Sequence changes in a minibinder against beta-microseminoprotein

Target, beta-microseminoprotein: MKTLLGSLLVLATFMSSCSAHCYLMPTESSESYPPVCKDVDGTIYPVNSTWKTQYCEDCSCSDSGIECCNIASVPIDYDEKKCHAIFHPENCTYHVVDRKDPGKACAVTTWML

Starting design, an 85-residue minibinder: PKLLQYMLVAFQNLEESKAAYAEHKAKHPNGSPELQELLRQMERKMQEMDKLMEEGSEEAFKRVVMLHREVKMLSYEFIRKALQQ

The predicted pose of the binder on its target:
Amino acid sequence: MKTLLGSLLVLATFMSSCSAHCYLMPTESSESYPPVCKDVDGTIYPVNSTWKTQYCEDCSCSDSGIECCNIASVPIDYDEKKCHAIFHPENCTYHVVDRKDPGKACAVTTWML
Amino acid sequence: PKLLQYMLVAFQNLEESKAAYAEHKAKHPNGSPELQELLRQMERKMQEMDKLMEEGSEEAFKRVVMLHREVKMLSYEFIRKALQQ
Repeated sequence: MKTLLGSLLVLATFMSSCSAHCYLMPTESSESYPPVCKDVDGTIYPVNSTWKTQYCEDCSCSDSGIECCNIASVPIDYDEKKCHAIFHPENCTYHVVDRKDPGKACAVTTWML
Repeated sequence: PKLLQYMLVAFQNLEESKAAYAEHKAKHPNGSPELQELLRQMERKMQEMDKLMEEGSEEAFKRVVMLHREVKMLSYEFIRKALQQ
């Protein structure tokens, strides 16, 4: 806690080594009697259920709590002079297309989650 | 350590947006007030998360989780607008 910058550098290295696109959320459960998860907004989900959030996450509920994974991959290596990326929030996807012909897809070398 | 993962995700999204803005500004020297406002919103939310990390209450924890989600969505909107200008 002494240096936030030092902690962030360590965590950035950790994220490079691990799946940084997923994280666990705490569940608010005073009783485990029926196995449910409670999202921070109060929504209750049964164990073994899955759902997509308005924050571009695929979430699941298990005995360990809620695990959410980011589902929008970002294109980071393509011909930026000929192509551009268009984000479609309705399905949380980027499409990289020709600037002069949006119906023509462009090659993307690298995607980042 | 649980809260740090949310801070790291939000920090990474903010830094990626700042890098994209620097690239946008090289192509558009007058800048974009709309893109600057999105960056300000992300920075404000990061500052709020930083303060909430110091509180440590249950309500602060829930707010940090929601704030990191908000920063993520702002960064997607930022990239979309920057690439369309």

The binder's third helix runs from target V40, past the acidic D39 and E57 and nearby Y55, to a largely nonpolar patch of target A85, F87 and Y94. Its first helix meets the target strand bearing Y23 and L24. All structures and outcomes here are computed rather than measured, and real binding may differ. Each mutant is made from, and compared with, the best design so far, called the working design.

Q5M replaces a first-helix glutamine that rests against target Y23 and hydrogen bonds to the L24 backbone. Predicted binding is essentially unchanged, and Q5 stays. The methionine touches target A20 instead, which may offset the lost contacts.

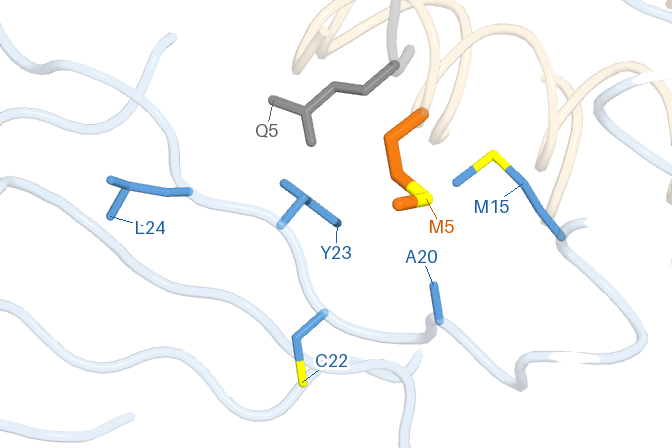
Q5M near target A20, Y23 and L24, with the old side chain in gray, the new one in orange and target residues in blue. In every panel, a dashed line is a polar contact in that particular model; the description keeps to bonds found in a majority of the models.

R69Q/K72V removes positive charges from the third helix. R69 forms salt bridges with target D39 and E57, while K72 pairs with E57 and hydrogen bonds to target N70 and the Y55 backbone. The mutant ranks far lower and has no reliable modelled placement. Lost charge pairing is a likely cause, though the changes cannot be judged separately.

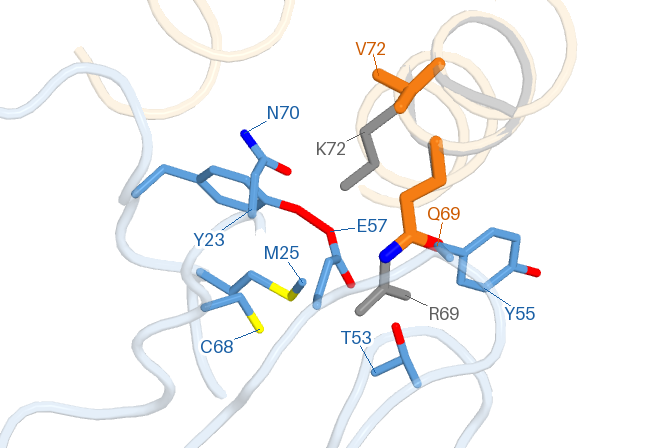
R69Q/K72V laid onto the earlier pose, near target Y55, E57 and N70.

V65L/K72G enlarges a valine lying against target V40 and removes the lysine side chain that reaches target E57. The calculation strongly disfavors the pair and settles on no clear complex. Glycine gives up the salt bridge and may destabilize the helix, but the bulkier leucine could also contribute.

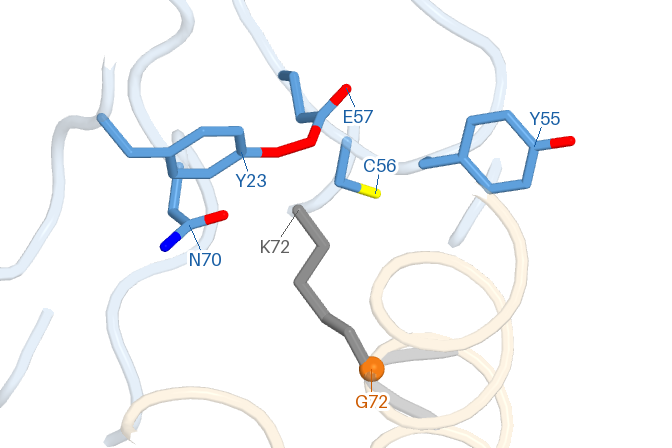
K72G laid onto the earlier pose, near target Y55, E57 and N70.

R69I alters only the arginine that bridges target D39 and E57 and lies along Y55. Predicted binding is reduced, and the binder's position becomes uncertain. Isoleucine offers nonpolar surface but no charge, which suggests that packing alone does not satisfy this acidic site.

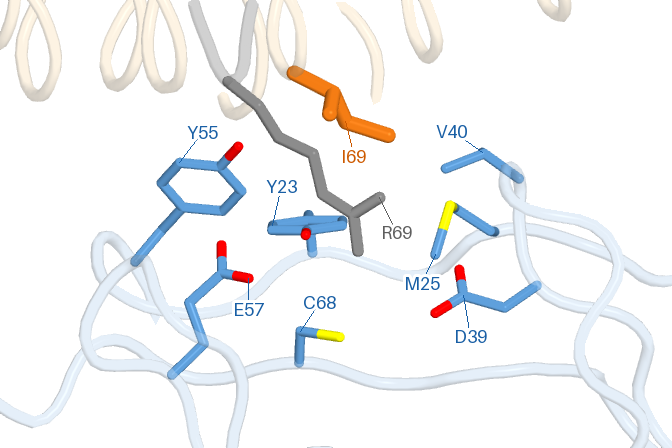
R69I beside target D39, Y55 and E57.

L83S changes a leucine near the end of the third helix that touches target A85. The mutant ranks higher and becomes the working design. Serine fits against target H84 and A85 and hydrogen bonds to the A85 backbone, while its own backbone bonds to target R99. Binder Y76 trades target C56 for V74 and gains a backbone hydrogen bond with Y94. A small hydroxyl side chain probably suits the exposed backbone of this strand.

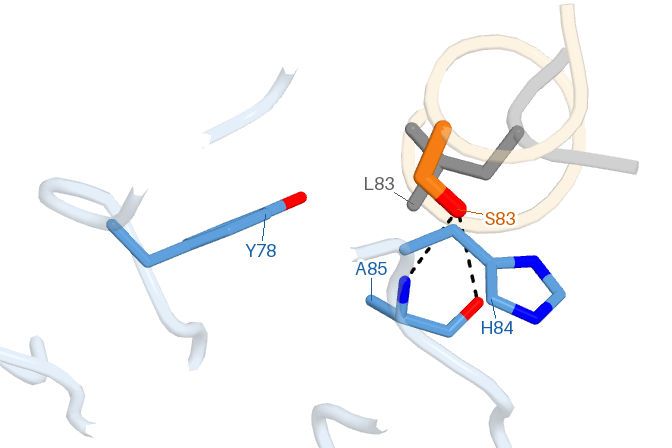
L83S beside target Y78, H84 and A85.

S83A removes the hydroxyl that bonds to the target A85 backbone. It ranks lower, so serine is kept. Alanine only grazes target H84 and A85, and binder R80 loses contact with target F87. Small size alone therefore seems insufficient.

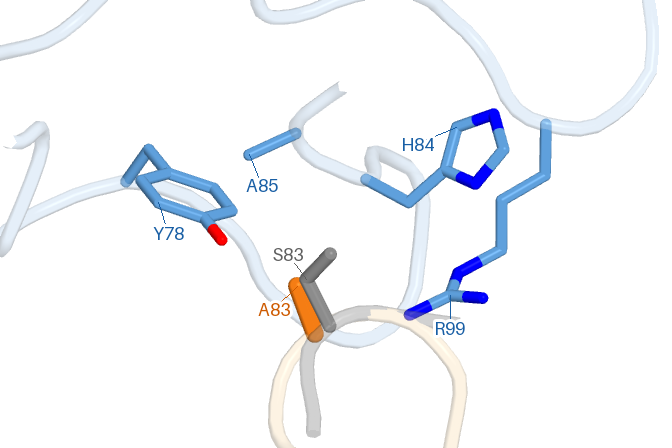
S83A beside target H84, A85 and R99.

Y6W replaces a tyrosine that contacts target Y23 and M25 and hydrogen bonds to the L24 backbone. The calculation favors the change, which is carried forward. The binder shifts, setting tryptophan against target M25, P26 and V40. Binder Q5, V9 and E16 gain contacts with target P26, Y23 and N70, respectively, while Q5 loses its bond to target L24, and binder M66 and H68 leave target Y55 and Y23. The larger ring may cover this nonpolar patch well enough to outweigh the losses.

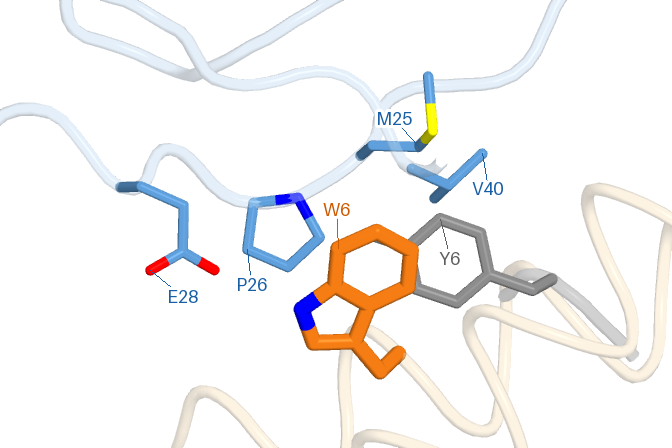
Y6W near target M25, P26 and V40, with the old binder laid onto the new pose.

R69V/Y76R replaces the arginine paired with target D39 and E57 and a tyrosine resting on target A72 and F87. Predicted binding is greatly reduced, with no dependable pose. Either change could be responsible, since one withdraws charge from an acidic site and the other brings charge to a nonpolar one.

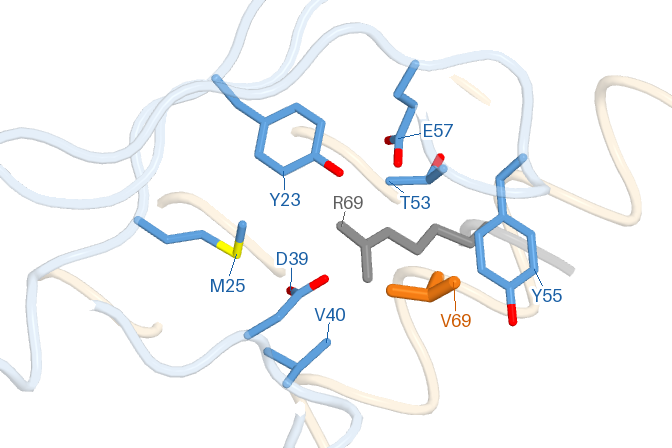
R69V laid onto the earlier pose, near target D39, Y55 and E57.

R69H puts histidine in place of the same arginine at target D39 and E57. This mutant ranks far lower and cannot be placed with confidence. Histidine is shorter and mostly neutral, so, like isoleucine, it probably cannot sustain the salt bridges.

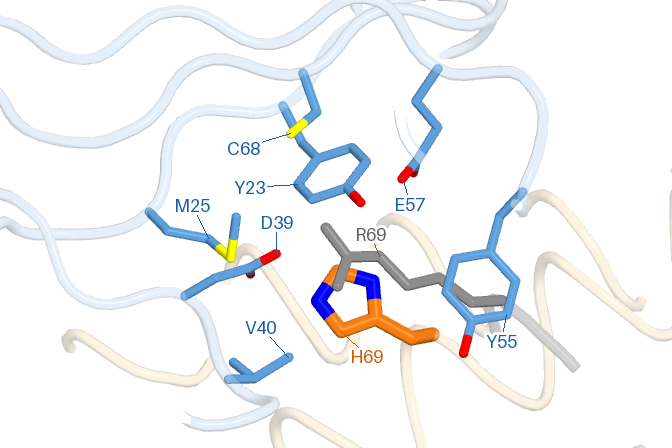
R69H laid onto the earlier pose, near target D39, Y55 and E57.

S83I exchanges the serine at target H84 and A85 for a branched nonpolar residue. It is strongly disfavored by the calculation. Isoleucine still touches A85 but loses the hydrogen bond and the H84 contact, consistent with a preference for both a hydroxyl and little bulk.

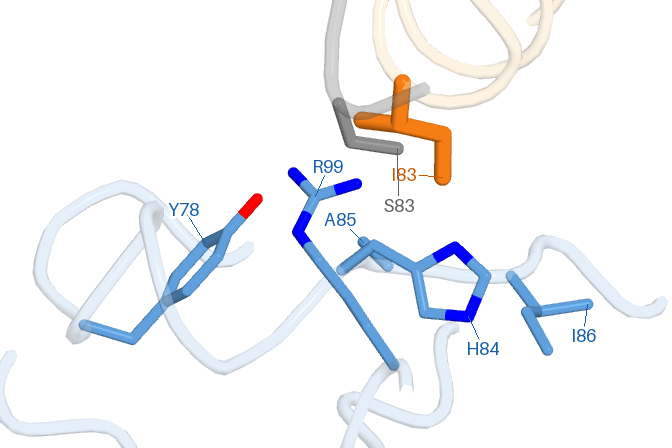
S83I beside target H84, A85 and I86.

K2L/N13L changes a first-helix lysine that forms a salt bridge with target E28 and an asparagine that just brushes target Y23. Predicted binding is improved, and both changes enter the working design. L2 lies against target P26 and L13 against Y23, while binder E16 loses its hydrogen bond to target N70. Nonpolar contact with these rings may outweigh the lost polar interactions, although neither leucine can be credited alone.

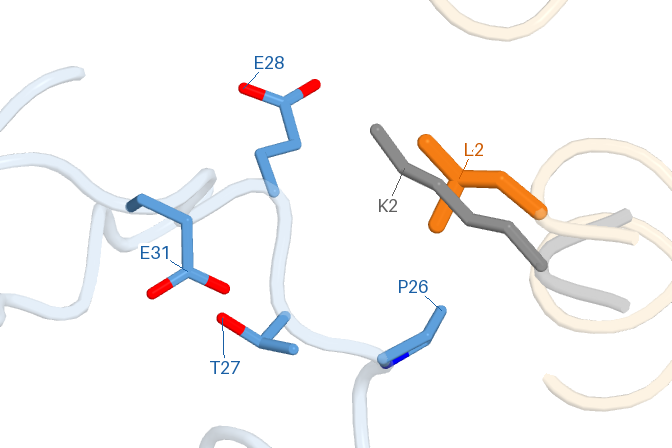
K2L beside target P26, T27 and E28.

K72R replaces the lysine that engages target Y55, E57 and N70. The mutant ranks about the same, and lysine stays. Arginine keeps the E57 salt bridge and the bond to the Y55 backbone, and binder Y76 takes over hydrogen bonding to N70. Either long, positive side chain appears to serve.

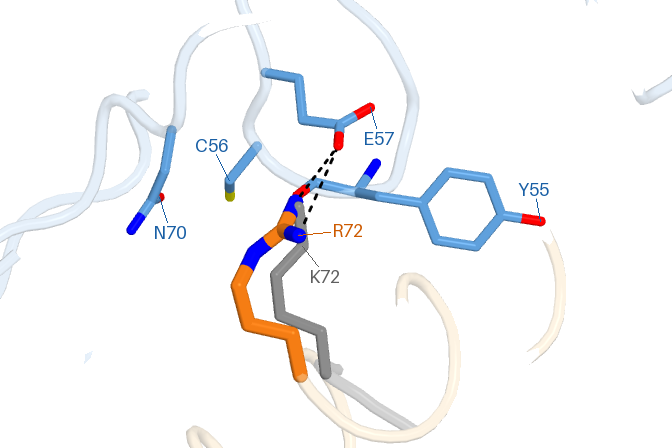
K72R beside target Y55, E57 and N70.

V65E introduces an acid where valine meets target V40. Predicted binding is sharply reduced, and no well-defined complex emerges. A carboxylate is probably costly to bury against V40, especially with target D39 nearby.

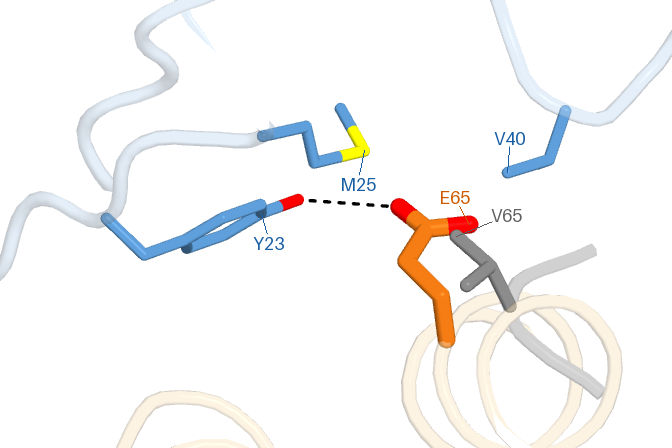
V65E beside target Y23, M25 and V40.

E58N/K72W neutralizes a glutamate close to the like-charged target E28 and replaces the lysine paired with target E57. The pair ranks far lower. In a shifted pose, N58 makes no consistent contact and W72 lies on target Y55, C56 and F87. Binder V65 gains target M25, but Y76 loses its F87 contact and its bond to Y94, and binder I79 also leaves Y94. Tryptophan may both forfeit the salt bridge and displace its neighbors, though its effect is not isolated.

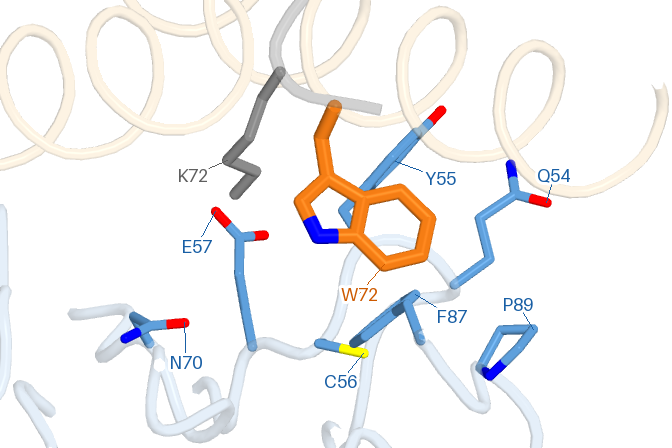
K72W beside target Y55, C56, E57 and F87.

W6M/S83F replaces the tryptophan on target M25, P26 and V40 and the serine bonded to target A85. The calculation strongly disfavors this mutant. M6 only skims target Y23, and F83 finds no stable partner. As the binder shifts, L2 gains target Y23, L24 and M25, while binder Q5 and L13 leave P26 and Y23, and Y76 loses its bond to target Y94. Disruption at both sites plausibly contributes.

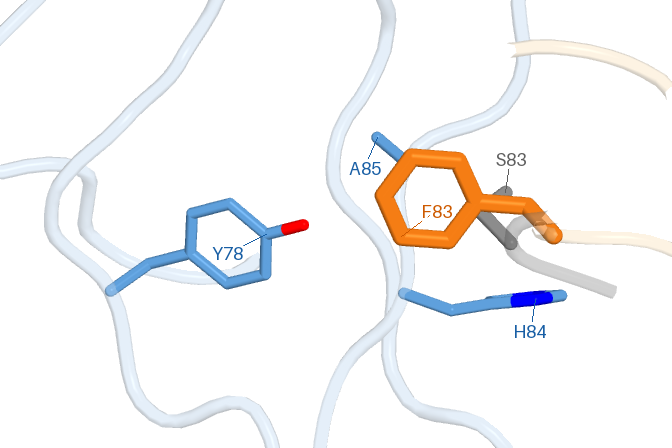
S83F beside target Y78, H84 and A85.

R80S shortens a third-helix arginine that leans on target F87. The mutant ranks higher and becomes the working design. Serine keeps the F87 contact and hydrogen bonds to the backbone of target A85 and F87. Binder M73 and Q84 now reach target F87 and H84, and K72 moves its packing from target Y55 to N70. As at position 83, a short hydroxyl side chain may let the helix settle against the strand.

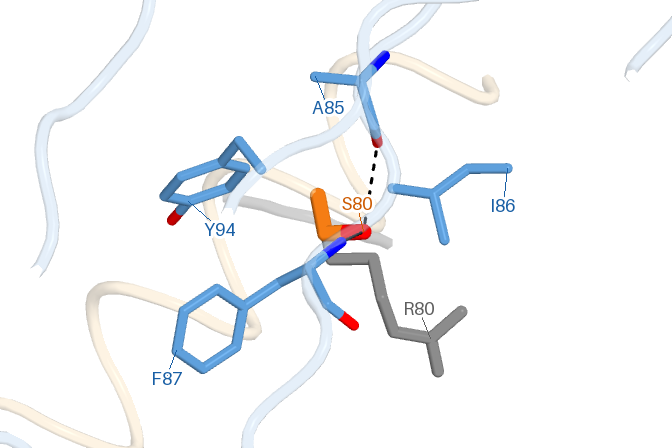
R80S beside target A85, I86 and F87.

L2F/F11L changes the leucine on target P26 and a phenylalanine with no persistent target contact. Predicted binding is about unchanged, and neither change is kept. F2 also rests on P26 and L11 stays out of the interface, so the contacts give little reason for a difference.

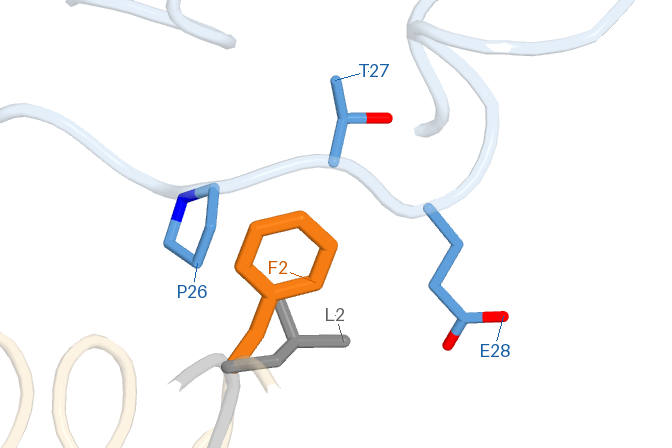
L2F beside target P26, T27 and E28.

The best design overall carries K2L/Y6W/N13L/R80S/L83S. It ranks far higher than the starting design, and its interface is predicted with confidence.

Final design: PLLLQWMLVAFQLLEESKAAYAEHKAKHPNGSPELQELLRQMERKMQEMDKLMEEGSEEAFKRVVMLHREVKMLSYEFISKASQQ

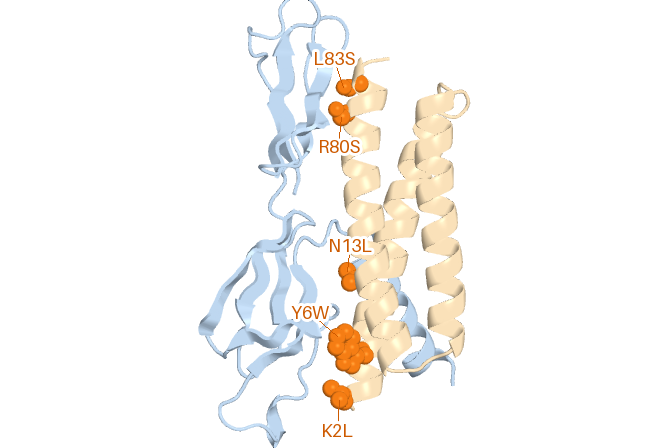
The whole final complex, with the target in pale blue, the binder in pale orange and side chains that differ from the start as orange spheres.

Against this target, the predictions favor long, positive side chains at the center of the binder's third helix: arginine at 69 for target D39 and E57, and lysine or arginine at 72 for E57 and the Y55 backbone. Nonpolar contacts flank them, with binder V65 and M66 on target V40, and binder M73, Y76 and I79 across target Y55, V74, F87 and Y94. Serine is favored at binder positions 80 and 83, where it can bond to the target strand's backbone. On the first helix, the favored residues are tryptophan at 6 and, tested together, leucines at 2 and 13, covering target Y23, M25 and P26. The predictions argue against losing the charge at 69, placing an acid at 65, or using a nonpolar residue at 83. Uncharged residues at 72 and arginine at 76 also appear unfavorable, although that evidence comes only from combined changes.